# Swapping side chains on a minibinder for an Exiguobacterium CxxH/CxxC protein

The starting design is a 94-residue minibinder that lays its β-strands and a loop against a CxxH/CxxC protein of the BA_5709 family from Exiguobacterium. Every structure here is a prediction, and every binding outcome is inferred from those structures, not measured.

Target (possibly one domain of the protein): MKKRRRFFFKEEKAVEKKVCKEHVEIALDIIVDETGEYPLLEELSTSGQVKCEFCDADATYVVSSKK

Starting binder: SLKVLVFFDFEKGGKTKRAFATLIAPKNLPEALLQFNFKAGNFEIPFEKPVSKEEAKRIANLDAEQLIKLFSEQIERIKKAGFKLIDIEVERFR

Co-folded model of the target and the binder:
């Protein structure tokens, strides 16, 4: 019997980009462009575990759409 | 679009935590949004206020001392939680 697989998607309006300080500004622009909503900037609490989406530096910030 | 990023550095117990204040005025949206966010453990200050794009231009020209006054309510709540304001950094984009 084949197993039915469901994809569980997070809400499409909750978009996040984890970035270094150098890429905060472009991440803000992209979030506005992709979601049409105002972005939120936060400090990433677990630095060193995630790389910036735009370069090889550690991500230290999270840019997201509103909750 | 107009973007201003303001970083307020606070210190408590030898550790630094940063508040993020932003003013963002996207071309495709009718208003700018003024935000201030600080999070340290379970202590949080979320603040946002829509402002006209005219008011956003005025806010974008404020100096550091005027920005401290603009967010004085939020800063005082952080200070009452035992933090001290030790630095401010302002970055402006067009």
């Amino acid at each position: 019997m084949k197993k039915r697989r469901r994809f569980f998607f997070k809400e499409e309006k909750a978009v996040e980009k984890k970035v270094c300080k150098e890429h905060v500004e472009i991440a803000l622009d992209i979030i506005v462009d992709e979601t049409g909503e105002y972005p939120l900037l936060e400090e990433l609490s677990t630095s060193g575990q995630v790389k910036c989406e735009f370069c090889d530096a550690d991500a230290t910030y999270v840019v997201s759409s509103k909750k | 679009s107009l973007k201003v990023l303001v970083f307020f550095d606070f210190e408590k117990g030898g550790k630094t935590k940063r508040a993020f204040a932003t003013l963002i005025a996207p071309k495709n949206l009718p208003e700018a949004l003024l935000q201030f966010n600080f999070k340290a453990g379970n202590f949080e200050i979320p603040f946002e206020k829509p402002v006209s794009k005219e008011e956003a231009k005025r806010i974008a020209n404020l100096d550091a001392e005027q920005l401290i006054k603009l967010f004085s309510e939020q800063i005082e709540r952080i200070k009452k939680a035992g933090f001290k304001l030790i630095d401010i950094e302002v970055e402006r984009f067009r």

The binder's K3, L5 and F93 meet a target helix at E25 and L28, while its F20 and T22 rest on a target strand around L41. Binder residues P26, L29 and L33 gather around the target's loop residue Y38.

Every swap is in the binder, and each design is compared with the incumbent, the best design so far.

## L33S/N37M

Q: Binder L33 rests against target Y38, and N37 only grazes target L40. Is L33S/N37M predicted to bind more strongly, more weakly or about the same?

A: About the same in the prediction, so the incumbent stays. S33 still touches Y38, and M37 finds no lasting partner. Position 33 seems not to need a large hydrophobic side chain.

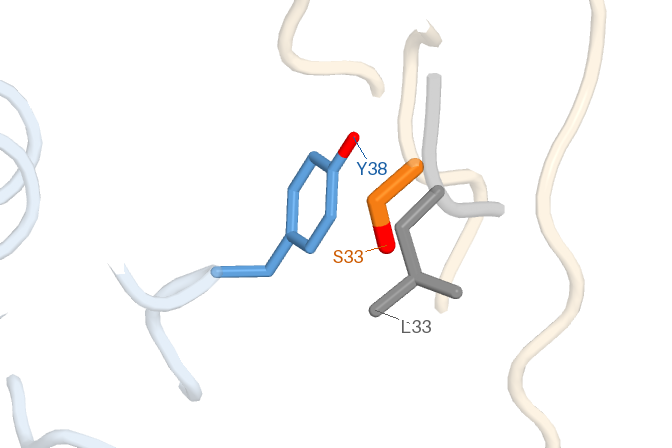
L33S beside target Y38, with the old side chain gray, the new one orange and target residues blue. The close-ups each come from a single predicted structure, whose polar contacts are dashed; the text follows the consensus of the predictions, so the two can differ.

## K3R/R18Y

Q: Binder K3 forms salt bridges with target E25 and D29, and R18 hydrogen-bonds to target Y61. Is K3R/R18Y predicted to be the better binder?

A: No, it is predicted worse and is dropped. The model cannot place this binder with confidence, so there are no contacts to explain the loss or assign it to either swap.

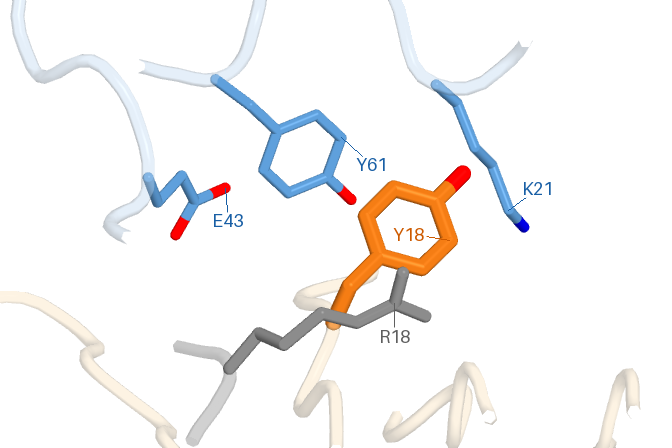
R18Y with target K21, E43 and Y61.

## T22L

Q: Binder T22, on the second strand, touches target L41. Does T22L damage the modelled interface?

A: No, it likely benefits binding, and this design becomes the incumbent. L22 packs against target L28 instead. A longer, nonpolar side chain probably suits the hydrophobic patch between the target's helix and strand.

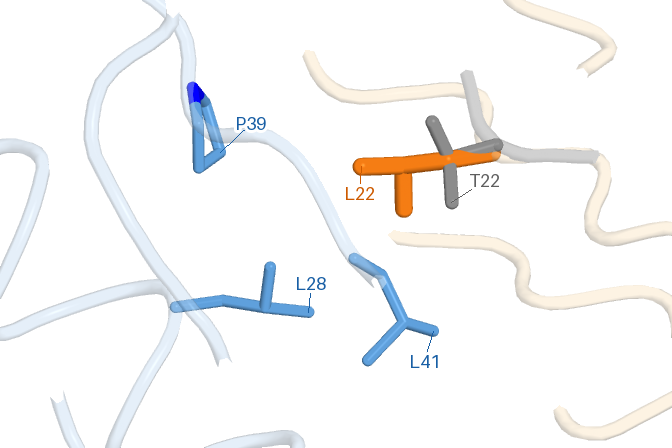
T22L with target L28, P39 and L41.

## E48A

Q: Binder E48 makes a salt bridge with target K66. Would you expect E48A to destabilise the complex?

A: No, predicted stability stays about the same, and the incumbent remains. The bridge disappears, while binder Q35 and N37 gain hydrogen bonds to the backbone of target L41. Either these compensate or the bridge contributes little.

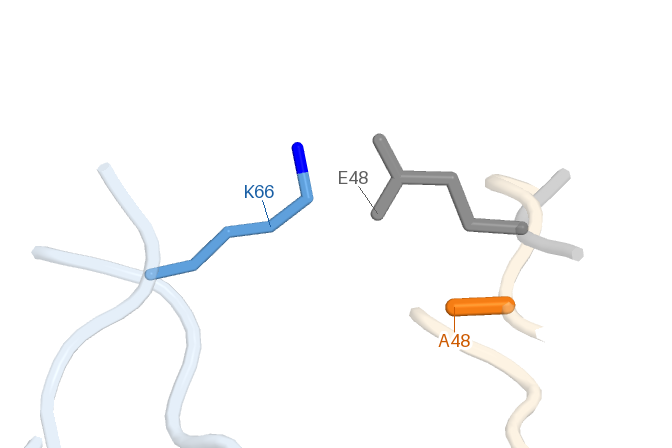
E48A with target K66.

## L5V/K39A

Q: Binder L5 now leans on target L41, while K39 has no stable partner on the target. Where does L5V/K39A fall in the prediction: stronger, weaker or unchanged?

A: It is a weaker predicted binder and is set aside. V5 still reaches L41, and A39 stays out of contact. Valine may fill the space less well than leucine, though K39A could also contribute.

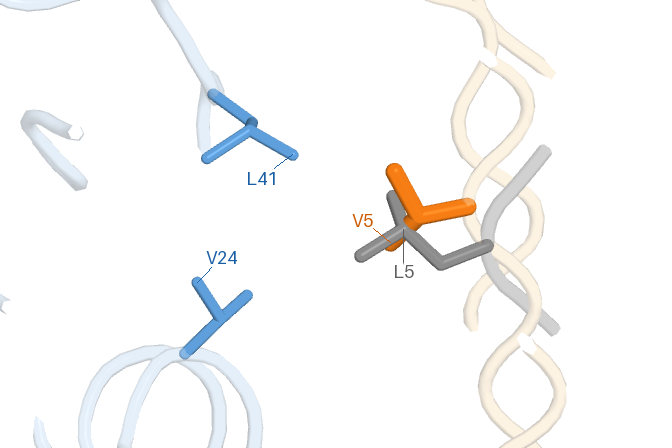
L5V with target V24 and L41.

## F93A

Q: Binder F93, on the last strand, lies against target E25. Is F93A predicted to improve on the incumbent?

A: No, it is predicted worse. A93 hardly reaches E25, and binder K3 loses its salt bridge to E25 and its packing on target E25 and L28. Binder L2 moves onto those residues and L22 picks up target L41, without making up the loss. The ring may help keep K3 and E25 together.

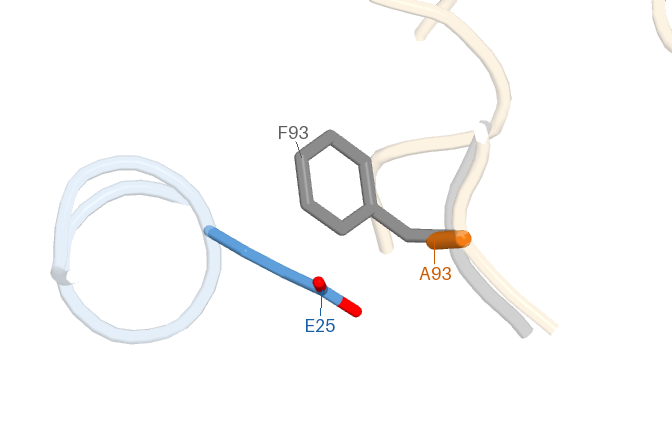
F93A with target E25.

## L5W

Q: Binder L5, on the first strand, contacts target L41. Does L5W harm the modelled interface?

A: Yes, binding likely suffers, so leucine stays. W5 spreads across target K21, V24, L41 and Y61, but binder F20 loses touch with L41. The bulky ring may crowd its neighbours. With the valine result, this suggests that the site prefers a medium size.

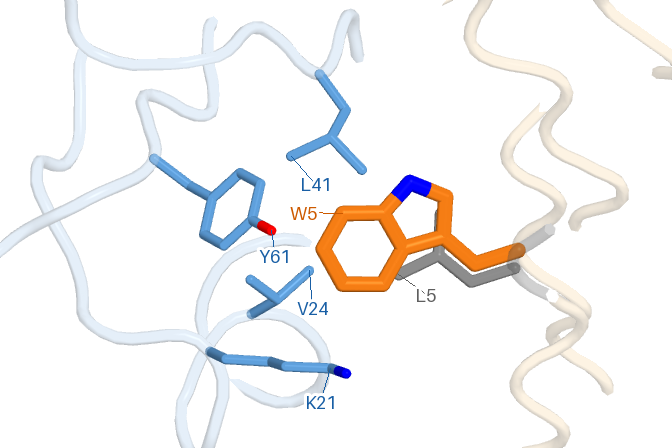
L5W with target K21, V24, L41 and Y61.

## L29F/L33N

Q: Binder L29 touches the target loop at E37 and Y38, and L33 also touches Y38. Would you expect L29F/L33N to destabilise the complex?

A: No, the complex is predicted to be stabilised, and both swaps enter the incumbent. F29 keeps leucine's contacts and adds target V32 and G36. N33 stays against Y38, and binder Q35 gains a hydrogen bond to the backbone of target L41. The ring's broader coverage is a plausible cause, but neither swap is tested alone.

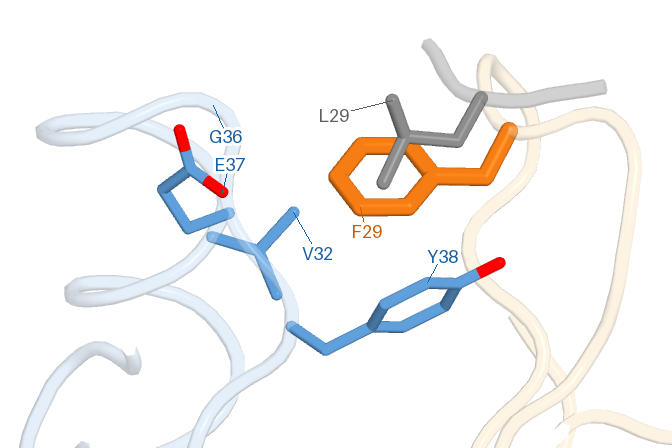
L29F with target V32, G36, E37 and Y38.

## L22F

Q: Binder L22 sits against target L28. Is L22F a stronger, weaker or equivalent binder in the prediction?

A: Predicted binding is weaker, and leucine is kept. F22 reaches target L28, P39 and L41, but other packing is lost: binder L5 from target L41, F20 from target Y61, and Q35 from target L40. Leucine apparently fills a space that threonine leaves open and phenylalanine overfills.

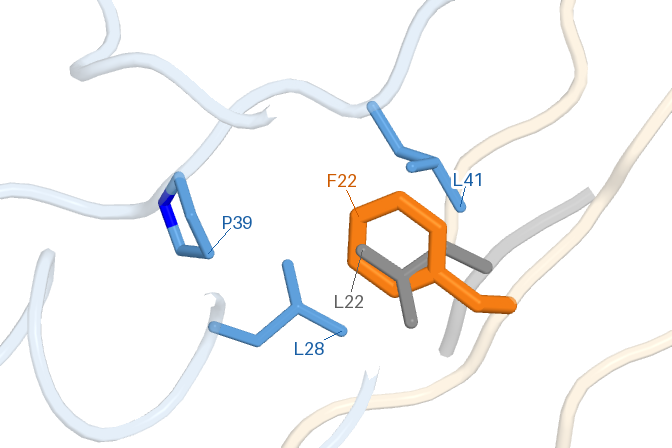
L22F with target L28, P39 and L41.

## F20I/P50F

Q: Binder F20 contacts target E43 and Y61, while P50 makes no consistent contact. Is F20I/P50F predicted to be the better binder?

A: Yes, it is predicted far better and becomes the incumbent. I20 lies along target L41, E42, E43 and Y61, and F50 joins the group around target Y38. Isoleucine favors strands and may sit more snugly, while the new ring may bury more of Y38. Their shares of the gain cannot be separated.

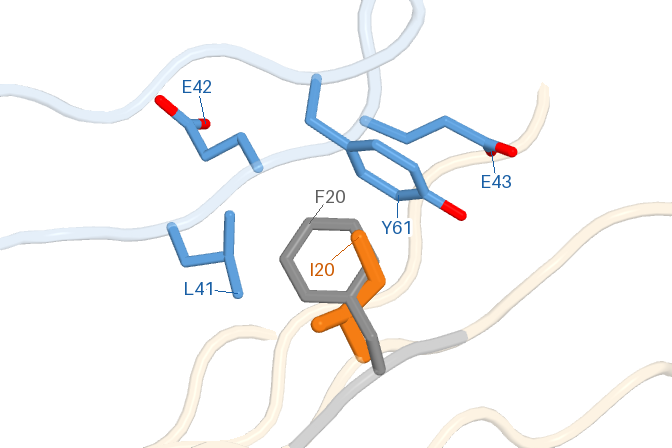
F20I with target L41, E42, E43 and Y61.

## I24Y/Q66E

Q: Binder I24 packs against target P39, and binder Q66, in the second helix, is off the interface. Does I24Y/Q66E damage the modelled interface?

A: Yes, binding likely suffers, and the incumbent stands. Y24 touches target L28, V32 and P39 and hydrogen-bonds to D29 and the backbone of L28 and D29. Binder E66 makes no lasting contact. The added contacts do not explain the decline, and this design alone cannot show which swap causes it.

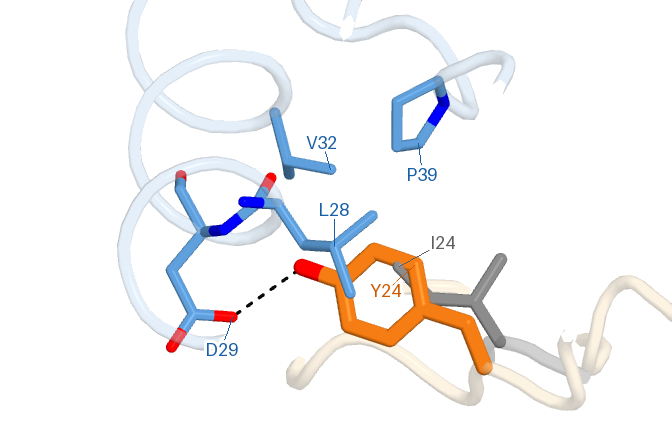
I24Y with target L28, D29, V32 and P39.

## N61E/Q66E

Q: Binder N61 and Q66 lie in helices, and neither engages the target. Would you expect N61E/Q66E to destabilise the complex?

A: No, predicted stability is about the same, and the incumbent is retained. Both glutamates stay clear of the target. Q66E looks tolerated, which casts suspicion on I24Y in the previous design.

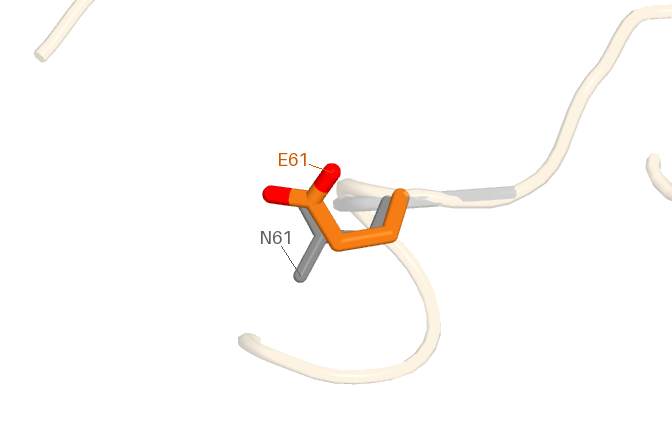
N61E, with no target residue near enough to draw.

## K3H/E89T

Q: Binder K3 packs on target E25 and L28 and pairs with the charges of E25 and D29, while binder E89 pairs with target K21. Is K3H/E89T predicted to be stronger, weaker or unchanged?

A: It is predicted far weaker and is discarded. H3 keeps L28 and hydrogen-bonds to D29, but neither it nor T89 forms a salt bridge. Binder L5 also leaves target V24, while I24 gains target L28. Histidine is mostly neutral and threonine is uncharged, so lost charge pairing is the likely cause, though the two swaps cannot be weighed separately.

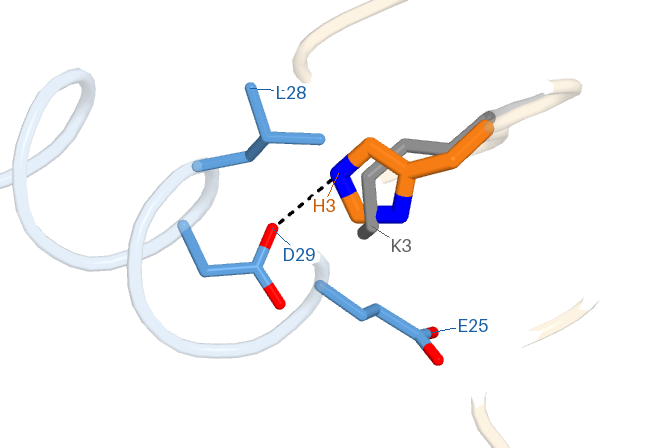
K3H with target E25, L28 and D29.

## I24Y/F83W

Q: Binder I24 rests on target P39, and F83 sits in a loop with no regular target contact. Is I24Y/F83W predicted to bind better than the incumbent?

A: No, it is predicted worse. Y24 again packs and hydrogen-bonds against the target helix, binder L22 gains target L41, and W83 stays off the interface. Tyrosine is the shared suspect, although F83W may have its own cost.

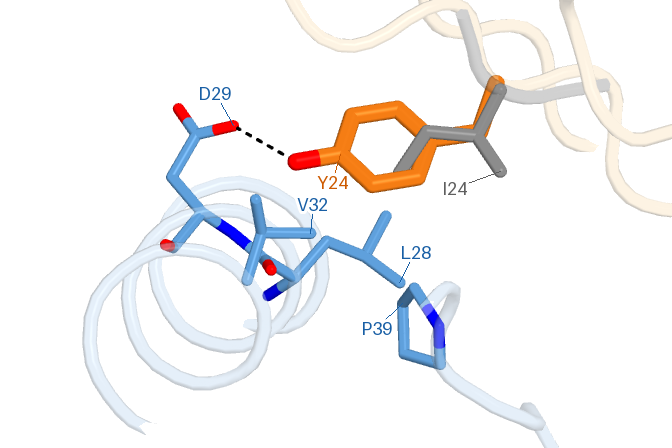
I24Y with target L28, D29, V32 and P39.

## I24Y/I68E

Q: Binder I24 meets target P39, while I68, in the second helix, does not engage the target. Does I24Y/I68E hurt the modelled interface?

A: Yes, binding likely suffers, and neither swap is kept. Y24 makes the same contacts as before, and E68 finds no partner. Binder R18 moves away from the like-charged target K21, but any relief appears insufficient.

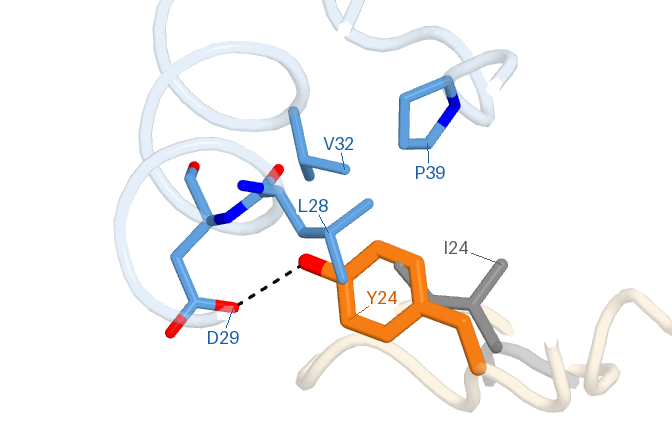
I24Y with target L28, D29, V32 and P39.

## I24Y

Q: Here the only change is at binder I24, which touches target P39. Would you expect I24Y to destabilise the complex?

A: Yes, the complex is predicted to be destabilised, so isoleucine stays. Y24 repeats its packing and hydrogen bonds, and binder E91 gains packing on target K21. Tyrosine alone is therefore enough to cause a decline. The contacts do not show why, though fitting a large ring and shedding water from its hydroxyl may cost more than the new bonds return.

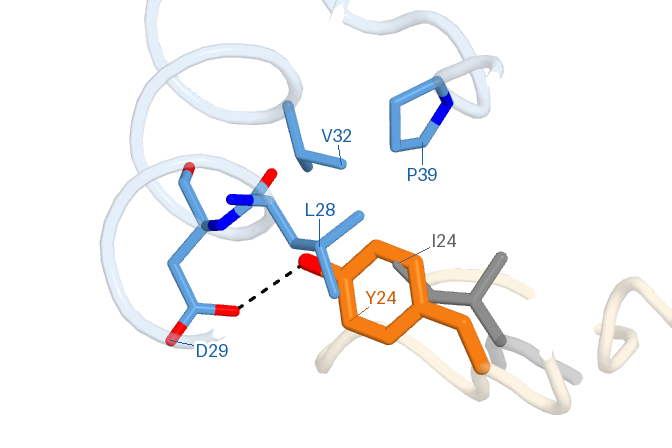
I24Y with target L28, D29, V32 and P39.

## K49R/L67Y

Q: Binder K49, on the fourth strand, and L67, in the second helix, have no lasting target contacts. Is K49R/L67Y predicted to strengthen binding, weaken it or leave it unchanged?

A: Predicted binding is about the same, and the incumbent stays. Neither new side chain engages the target, and binder L5 loses its contact with target L41 at no evident cost.

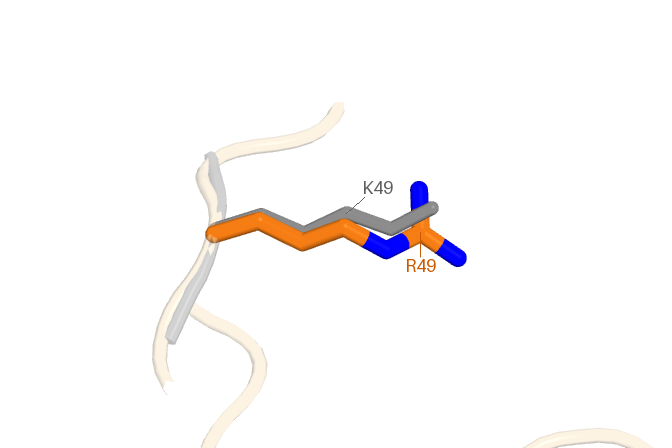
K49R, with no target residue near enough to draw.

## What this target wants

The best design carries F20I/T22L/L29F/L33N/P50F. It is predicted to bind far better than the start, with a confidently modelled interface.

Final binder: SLKVLVFFDFEKGGKTKRAIALLIAPKNFPEANLQFNFKAGNFEIPFEKFVSKEEAKRIANLDAEQLIKLFSEQIERIKKAGFKLIDIEVERFR

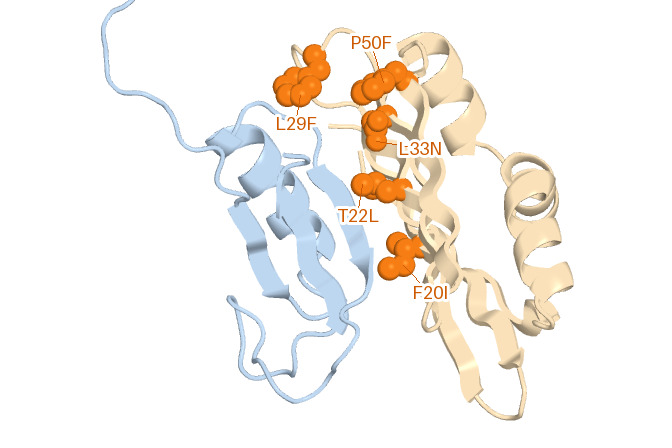
The final complex, with the target pale blue, the binder pale orange and side chains that differ from the start as orange spheres.

The predictions favor medium-sized aliphatic side chains at binder L5, I20, L22 and I24, covering target V24, L28, P39, L41 and Y61. Around target Y38, they favor the design with aromatic F29 and F50, while binder position 33 accepts a small polar residue. The swaps at 20, 29, 33 and 50 are supported only as pairs.

At the target helix, the predictions favor keeping complementary charges: binder K3 against target E25 and D29, and binder E89 and E91 near target K21. Binder F93 supports this region by covering E25. The bridge from binder E48 to target K66 looks dispensable.

The predictions disfavor large rings at binder positions 5, 22 and 24, even though each touches more of the target. They also argue against trimming F93 to alanine and against the pairs L5V/K39A, K3R/R18Y and especially K3H/E89T. Designs that change only residues away from the interface show no predicted gain.